# Reading a nanobody–ferredoxin interface through its mutants

The target is ferredoxin, possibly a single domain of it: MSTATLQNTKWQSCIDACMRCAEACEFCATSDLREQDVKMMATCAQINRECAVVCWTSASLMSMDSQFAKQFCRLCADICDACAQECDRHNVDHCKRCAQACRSCAEECRRMAR

The starting nanobody, numbered sequentially like the target: QVQLQESGGGLVQAGGSLRLSCAASGNVSSILLTGWYRQAPGKEREFVAGIFLRFTFYADSVKGRFTISRDNAKNTVYLQMNSLKPEDTAVYYCAALTTVGLKGYWGQGTQVTVSS

Structure prediction before any mutation:
Amino acid sequence: MSTATLQNTKWQSCIDACMRCAEACEFCATSDLREQDVKMMATCAQINRECAVVCWTSASLMSMDSQFAKQFCRLCADICDACAQECDRHNVDHCKRCAQACRSCAEECRRMAR
Amino acid sequence: QVQLQESGGGLVQAGGSLRLSCAASGNVSSILLTGWYRQAPGKEREFVAGIFLRFTFYADSVKGRFTISRDNAKNTVYLQMNSLKPEDTAVYYCAALTTVGLKGYWGQGTQVTVSS
Repeated sequence: MSTATLQNTKWQSCIDACMRCAEACEFCATSDLREQDVKMMATCAQINRECAVVCWTSASLMSMDSQFAKQFCRLCADICDACAQECDRHNVDHCKRCAQACRSCAEECRRMAR
Repeated sequence: QVQLQESGGGLVQAGGSLRLSCAASGNVSSILLTGWYRQAPGKEREFVAGIFLRFTFYADSVKGRFTISRDNAKNTVYLQMNSLKPEDTAVYYCAALTTVGLKGYWGQGTQVTVSS
């Protein structure tokens, strides 16, 4: 079948990392709001949601082979780093998982932006 | 549908400043990303600066000299260009991505000419 020839192999590793990061960030943002001390988690929840949006958008732009993909990936990498740094401030499982996904995504996005 | 109108271009001496504006109309609530691109004669269109949510980002060639900002009340994005160089001479285009289909919209461009 021809669907394999339409696979975006050039971007696929970065797309996968962005999709995993976006999912982890959505879960983390929601989980932050369920913590007992939600005020302590407010900054984390905000950047988690922003990171999720940028990662979903990056995956979409790469899948479309959009002329905006490279520059948006540069932004995505910076936001993922900031998100990981914020998540590292909290000793909870969903933040640890989110931080790891964000670091992996940032690495992939920087490779794409070159 | 989104329409973009650039303004603020012109002739300026090297070392000078200009401020470009990009006024958006139409379905402006759908705009996710607004940015500036430029195209010099004989060259490919290149990214200059963008704004997404509260984040701004820049091409390396303009970092520290150009600043992008947004006035949501006026649906206008600005590009403040300082310390201009002859290499900055180009047609500057405003571009926007919308949430619906991540469709891109372009303005008609405004000429910036930096003389020696």

All structures and binding effects here are computed predictions, not measurements.

## Leucine 53 to glycine and arginine 54 to lysine

In the nanobody's CDR2 loop, Leu53 and Arg54 both rest against the target's Glu50, and Arg54 forms a salt bridge with it. Would this pair of mutations be a gain or a loss for binding?

Result: A predicted loss. Gly53 makes no lasting contact, and Lys54 only grazes the target's Gln46 and Glu50. Keeping the positive charge does not preserve the bridge here, though either mutation could be responsible. The starting design remains the template, the best design so far, on which the next mutant is built.

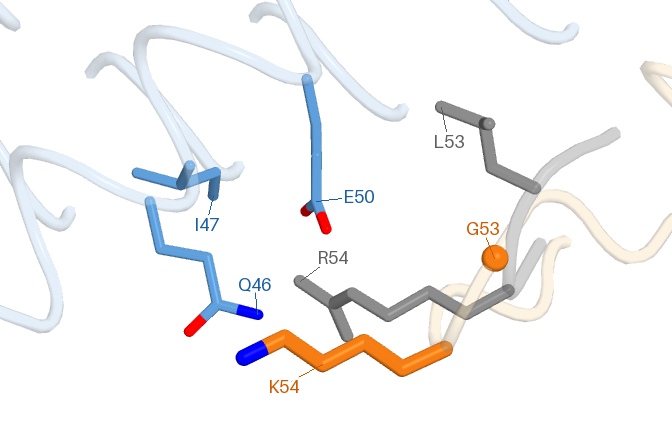
Leucine 53 to glycine and arginine 54 to lysine near the target's Glu50, with old side chains gray, new ones orange and target residues blue. Throughout, dashed lines are the polar contacts of just the one model drawn; the text counts only contacts that most of the models share.

## Phenylalanine 55 to tryptophan and phenylalanine 57 to valine

Also in CDR2, Phe55 lies against the target's Glu50 and Ile79, and Phe57 against its Leu75. Do these mutations hurt binding?

Result: No, they are predicted to help. Trp55 covers the target's Ile47, Ile79 and Ala82 and hydrogen-bonds to Glu50, while Val57 meets Arg74 and Leu75. The nanobody's Phe52 loses touch with the target's Val54 and Phe72. Tryptophan's broad ring and hydrogen-bond donor plausibly suit a greasy patch beside an acid, but this mutant cannot apportion the credit. Both mutations enter the template.

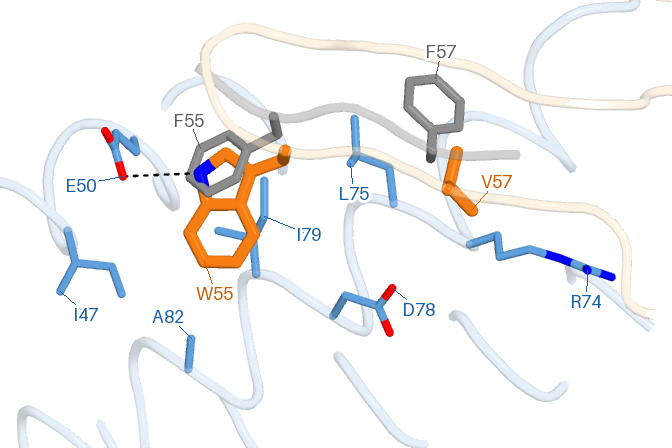
Phenylalanine 55 to tryptophan and phenylalanine 57 to valine, with the target's Ile47, Glu50, Arg74, Leu75, Ile79 and Ala82.

## Phenylalanine 52 to valine

The template's Phe52, in CDR2, sits on the target's Val53, Leu75 and Ile79. What is the expected affinity change with valine here?

Result: A predicted decrease. Val52 touches the target's Phe72 and Leu75 but no longer reaches Val53 or Ile79. It is probably too small to span this hydrophobic surface, and Phe52 stays.

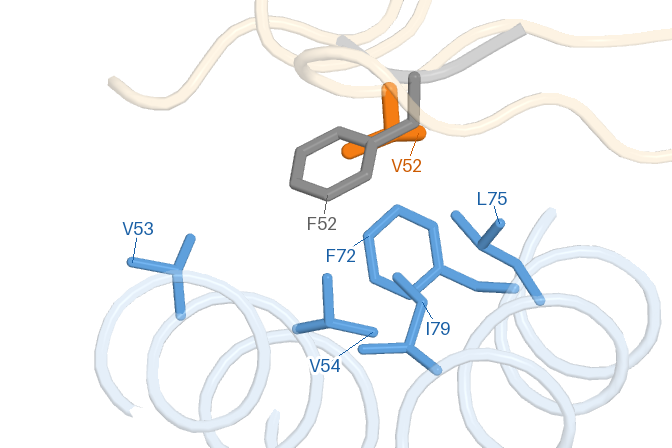
Phenylalanine 52 to valine among the target's Val53, Phe72, Leu75 and Ile79.

## Leucine 102 to valine

Over in CDR3, Leu102 nestles against the target's Thr57, Leu61 and Met64. Is valine a good idea or a bad one for binding?

Result: A bad one, as modelled binding drops. Val102 keeps only the contact with Leu61. Valine is shorter and branches closer to the backbone, which likely costs it the reach this site needs.

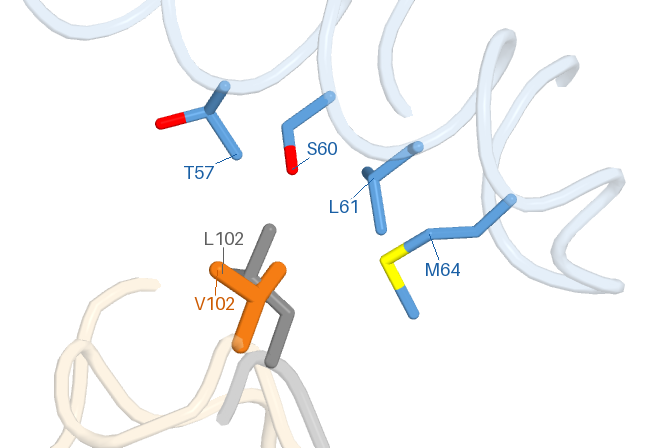
Leucine 102 to valine beside the target's Thr57, Leu61 and Met64.

## Glycine 104 to leucine

Gly104 of CDR3 just brushes the target's Phe68. What does leucine here do to the interaction?

Result: It loosens the predicted interaction. Leu104 does settle against Phe68, so the contacts don't explain the loss. One possibility is that the loop needs glycine's backbone freedom.

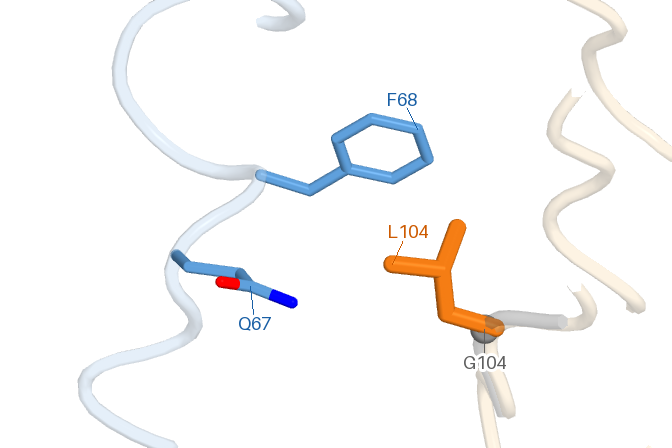
Glycine 104 to leucine next to the target's Gln67 and Phe68.

## Tryptophan 55 to leucine

The template's Trp55 covers the target's Ile47, Ile79 and Ala82 and hydrogen-bonds to Glu50. Would leucine be a gain or a loss?

Result: A large predicted loss. The mutant cannot be placed on the target with confidence, so there are no new contacts to trust. Leucine lacks both the broad ring and the hydrogen-bond donor, suggesting that hydrophobicity alone is not enough.

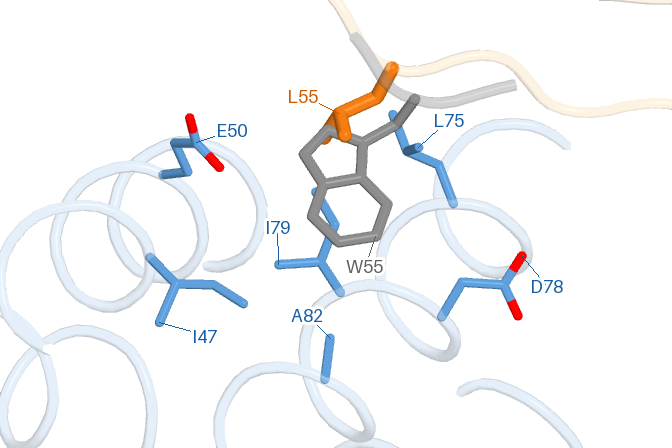
Tryptophan 55 to leucine, with the target's Ile47, Glu50, Ile79 and Ala82.

## Arginine 54 to tyrosine

The nanobody's Arg54 leans on the target's Glu50 and pairs with its charge. Does a switch to tyrosine hurt binding?

Result: Yes, binding is predicted to suffer. Tyr54 only skims the target's Gln46 and Glu50. With no other mutation involved, the lost salt bridge and packing are the likely cause.

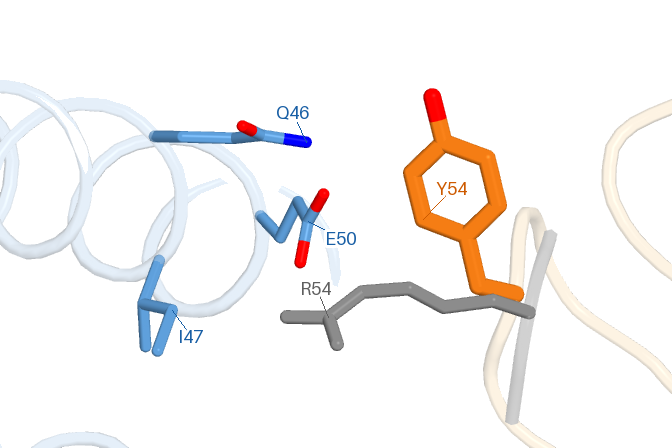
Arginine 54 to tyrosine near the target's Gln46 and Glu50.

## Tyrosine 58 to arginine and leucine 102 to valine

Tyr58 in CDR2 makes a backbone hydrogen bond to the target's Arg74, while Leu102 in CDR3 touches its Thr57, Leu61 and Met64. What affinity change should we expect?

Result: A computed decrease. Arg58 hardly meets Arg74, and Val102 holds only Met64. The nanobody's Lys63 also ends up near Arg74, a pairing of like charges. More positive charge there may be unwelcome, but Val102 is unfavorable by itself, so the effect of Arg58 is uncertain.

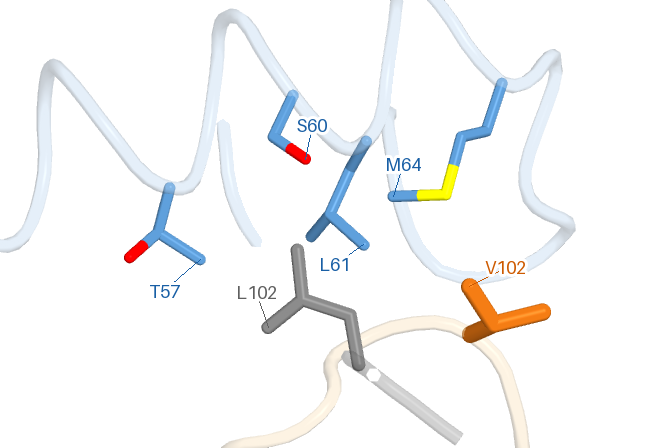
Leucine 102 to valine, one of this mutant's mutations, with the target's Thr57, Leu61 and Met64.

## Tryptophan 55 to aspartate and alanine 59 to aspartate

Within CDR2, Trp55 joins the target's Glu50 and the Ile47, Ile79 and Ala82 patch, while Ala59 lightly touches the target's Arg74. Are these aspartates a good idea or a bad one?

Result: A very bad one, with predicted binding falling sharply and no reliable bound structure emerging. Asp55 would remove the ring and put a negative charge near Glu50, which could be enough to explain it. Asp59 cannot be judged separately.

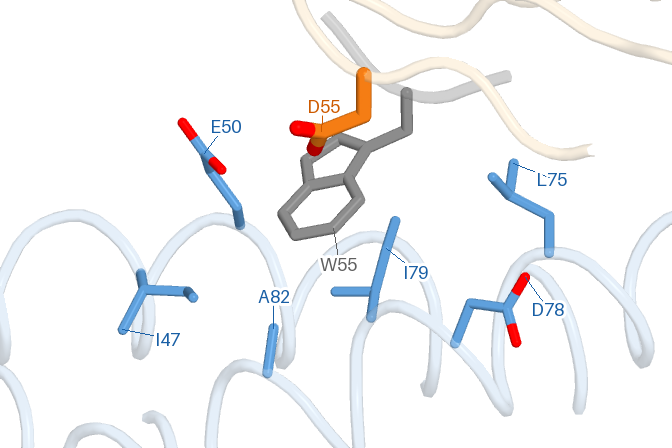
Tryptophan 55 to aspartate, with the target's Ile47, Glu50, Ile79 and Ala82.

## Leucine 97 to phenylalanine and leucine 102 to isoleucine

In CDR3, Leu97 contacts the target's Leu61, Phe68 and Phe72, and Leu102 its Thr57, Leu61 and Met64. What do these mutations do to the interaction?

Result: They greatly loosen it in the prediction. Phe97 keeps leucine's partners and adds the target's Thr57, but Ile102 retains only Met64. Elsewhere, Phe52 regains the target's Val54. Isoleucine branches near the backbone, as valine does, and may fit poorly for that reason. The larger Phe97 could also crowd it, and the two effects cannot be separated.

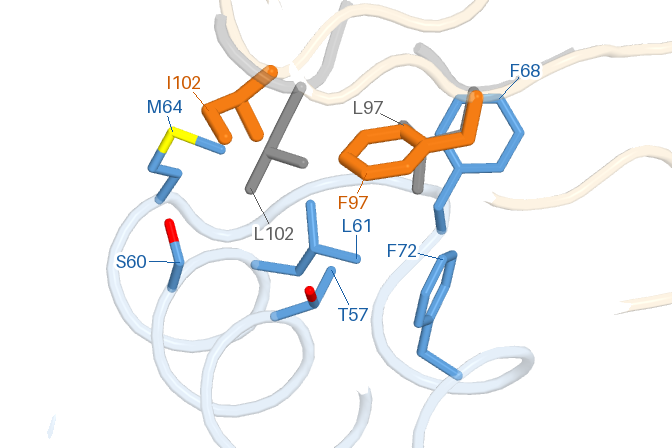
Leucine 97 to phenylalanine and leucine 102 to isoleucine, with the target's Thr57, Leu61, Met64, Phe68 and Phe72.

## Arginine 54 to proline

The template's Arg54 holds the target's Glu50 through packing and a salt bridge. Would proline be a gain or a loss?

Result: A large computed loss. Pro54 scarcely reaches Glu50, and a renewed contact between Phe52 and the target's Val54 does not compensate. Besides removing the charge, proline restricts the backbone and may distort the loop right beside Trp55.

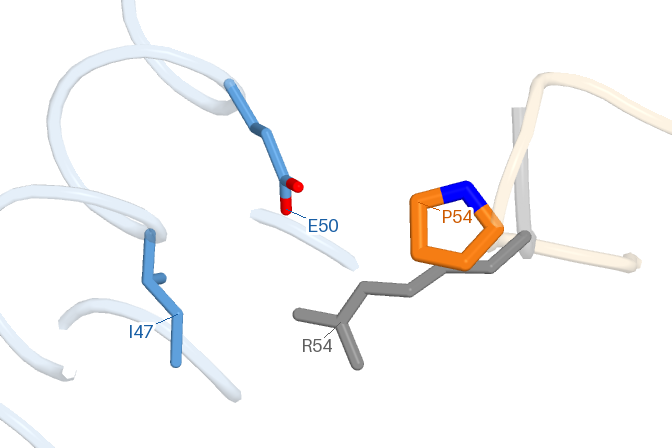
Arginine 54 to proline near the target's Ile47 and Glu50.

## Leucine 33 to isoleucine

Leu33, in CDR1, rests on the target's Phe72. Does isoleucine hurt binding?

Result: No, it is predicted to be essentially neutral. Ile33 rests on the same ring, so this spot seems to tolerate different branching in a hydrophobic side chain of equal size. The template keeps Leu33.

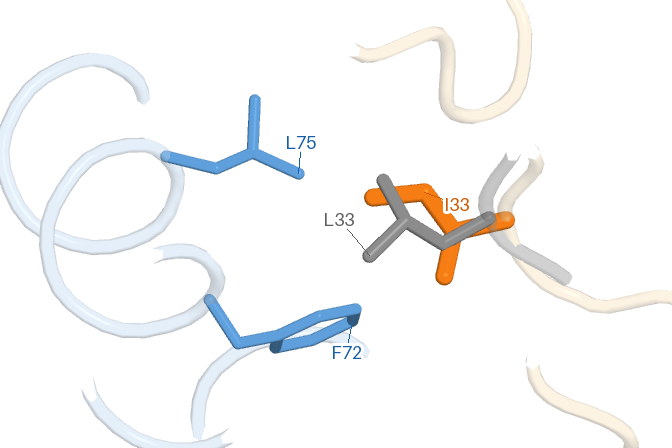
Leucine 33 to isoleucine beside the target's Phe72 and Leu75.

## Tryptophan 55 to histidine

The nanobody's Trp55 donates a hydrogen bond to the target's Glu50 and lies across Ile47, Ile79 and Ala82. What is the expected affinity change with histidine?

Result: A steep predicted decrease. His55 keeps the hydrogen bond and touches Glu50 and Ile79, but misses Ile47 and Ala82. Framework residue Tyr37 also leaves the target's Phe68, while Phe52 picks up the target's Val54. The hydrogen bond alone appears insufficient without a large nonpolar ring behind it.

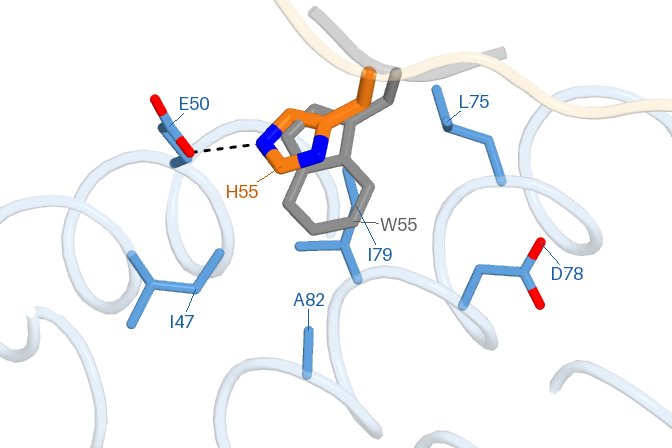
Tryptophan 55 to histidine, with the target's Ile47, Glu50, Ile79 and Ala82.

## Arginine 54 to alanine and glycine 104 to glutamate

Arg54 in CDR2 is salt-bridged to the target's Glu50, and Gly104 in CDR3 grazes its Phe68. Is this combination a good idea or a bad one?

Result: A bad one, since modelled binding drops. Ala54 has no stable partner on the target. Glu104 hydrogen-bonds to the target's Gln67 and lies against Gln67 and Phe68. These additions may fail to offset the missing bridge, or losing glycine may carry its own cost.

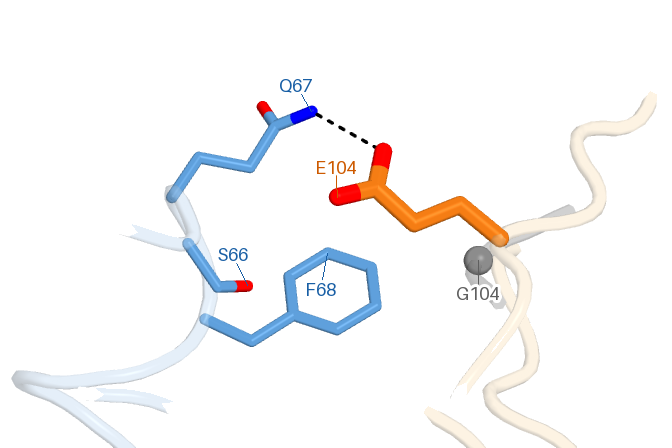
Glycine 104 to glutamate beside the target's Gln67 and Phe68.

## Phenylalanine 52 to glycine and tyrosine 58 to lysine

In CDR2, Phe52 spans the target's Val53, Leu75 and Ile79, and the backbone of Tyr58 hydrogen-bonds to its Arg74. What do these mutations do to the interaction?

Result: They loosen it severely in the prediction, leaving no dependable binding orientation. Gly52 would strip a ring from the hydrophobic surface, and Lys58 would add positive charge near Arg74. The earlier loss with Val52 makes the missing ring a plausible cause, though both may contribute.

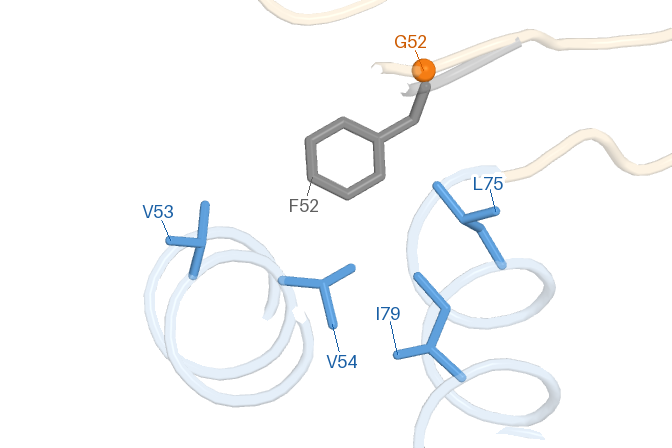
Phenylalanine 52 to glycine, laid onto the earlier design's pose, with the target's Val53, Leu75 and Ile79.

## Valine 57 to glutamine

The template's Val57, in CDR2, sits against the target's Arg74 and Leu75. Would glutamine be a gain or a loss?

Result: Neither, by prediction. Gln57 keeps those contacts and adds a hydrogen bond to the target's Gln71, while the nanobody's Tyr37 stops packing against that residue. The changes may roughly cancel, and Val57 stays.

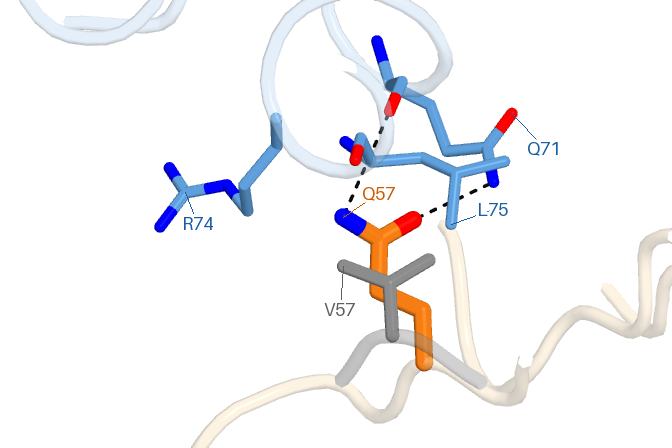
Valine 57 to glutamine, with the target's Gln71, Arg74 and Leu75.

## Leucine 33 to phenylalanine

Leu33 of CDR1 touches the target's Phe72. Does phenylalanine here hurt binding?

Result: No, it is predicted to help. Phe33 reaches both Phe72 and Leu75, and the nanobody's Phe52 recovers its contacts with the target's Val54 and Phe72. The ring likely fills this hydrophobic space better than leucine or isoleucine, enough to outweigh the nanobody's Lys63 moving near the like-charged Arg74. Phe33 joins the template.

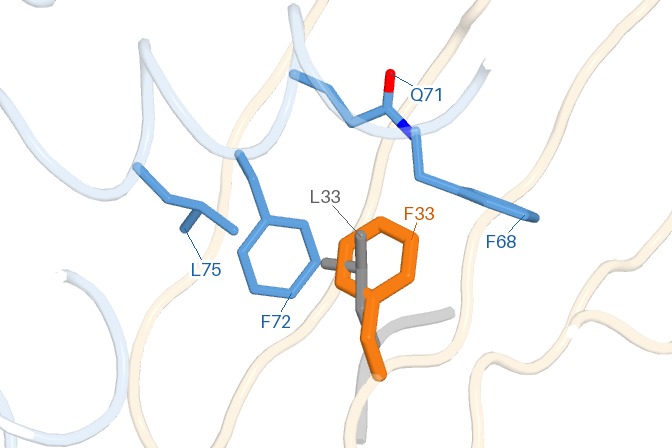
Leucine 33 to phenylalanine among the target's Phe68, Phe72 and Leu75.

## Alanine 59 to tryptophan

In this template, Ala59 of CDR2 has no consistent contact with the target. What affinity change should we expect from tryptophan?

Result: None to speak of in the prediction. Trp59 finds no consistent contact either, and neighboring Tyr58 loses its backbone hydrogen bond to the target's Arg74. Bulk that does not meet the target seems to add little, so Ala59 stays.

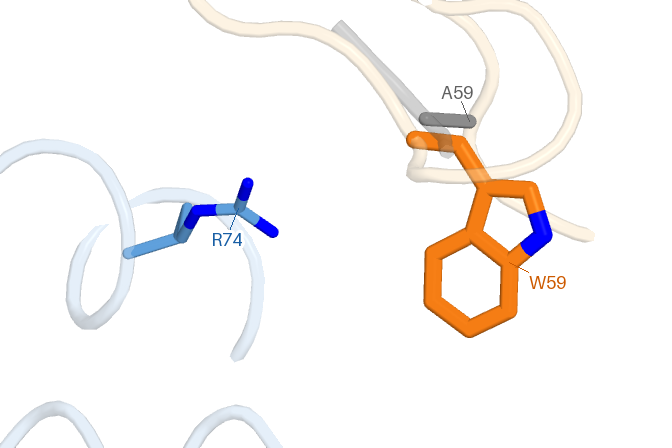
Alanine 59 to tryptophan, with the target's Arg74.

## Arginine 54 to glutamine

The nanobody's Arg54 still presses on the target's Glu50 and forms a salt bridge with it. Is glutamine a good idea or a bad one?

Result: A bad one, as predicted binding drops. Gln54 hydrogen-bonds to Glu50, but the bridge is gone. Leu32 of CDR1 also leaves the target's Thr57, and Tyr58 loses its backbone bond to Arg74. A neutral hydrogen bond appears to be a poor substitute for arginine's charge and reach.

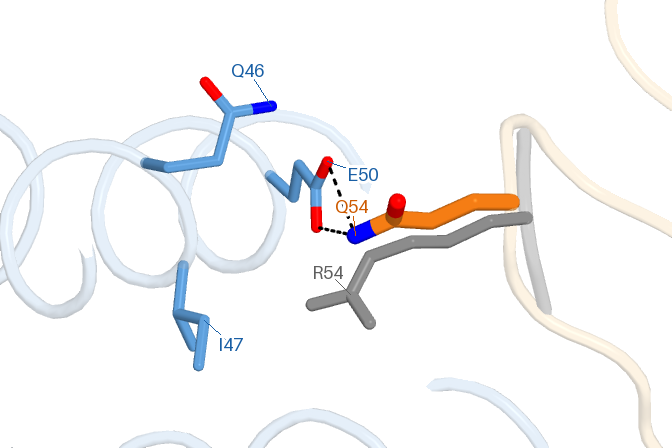
Arginine 54 to glutamine near the target's Gln46 and Glu50.

## The resulting nanobody

The best design overall is: QVQLQESGGGLVQAGGSLRLSCAASGNVSSILFTGWYRQAPGKEREFVAGIFLRWTVYADSVKGRFTISRDNAKNTVYLQMNSLKPEDTAVYYCAALTTVGLKGYWGQGTQVTVSS

It carries leucine 33 to phenylalanine, phenylalanine 55 to tryptophan and phenylalanine 57 to valine. Its interface is modelled with confidence, and its predicted binding is far better than the starting design's.

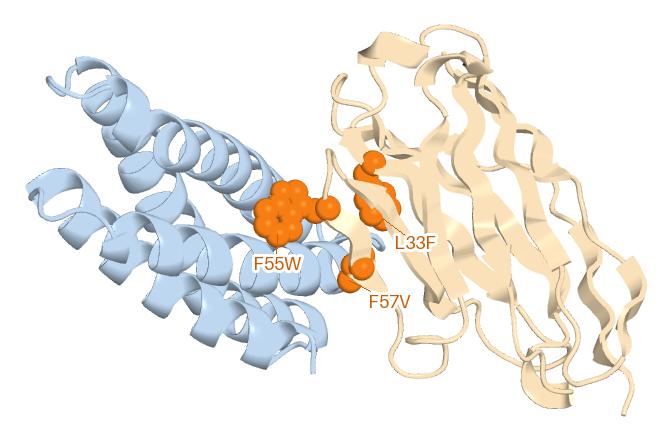
The whole final complex, with ferredoxin pale blue, the nanobody pale orange and the side chains that differ from the start as orange spheres.

## What this target wants from a binder

The predictions favor broad hydrophobic coverage of ferredoxin's helices. That means aromatic rings at nanobody positions 33 and 52, around the target's Phe72 and Leu75, and tryptophan at 55 to cover Ile79 and Ala82 while hydrogen-bonding to Glu50. Arginine at 54 is the preferred salt-bridge partner for that same glutamate.

In CDR3, they favor leucine at 102 against the target's Thr57, Leu61 and Met64, with Leu97 and Gly104 left in place. The framework contributes too, with Tyr37, Phe47 and Trp106 around the target's Phe68 and Gln71 and Asp60 salt-bridged to Arg74, although none of these is tested by mutation. Position 57 accepts valine or glutamine, and 59 accepts alanine or tryptophan.

The predictions argue against shrinking positions 52 or 55, replacing Arg54, especially with proline, and putting a side chain that branches near the backbone at 102. Extra positive charge near the target's Arg74 is suspect, but appears only alongside other mutations.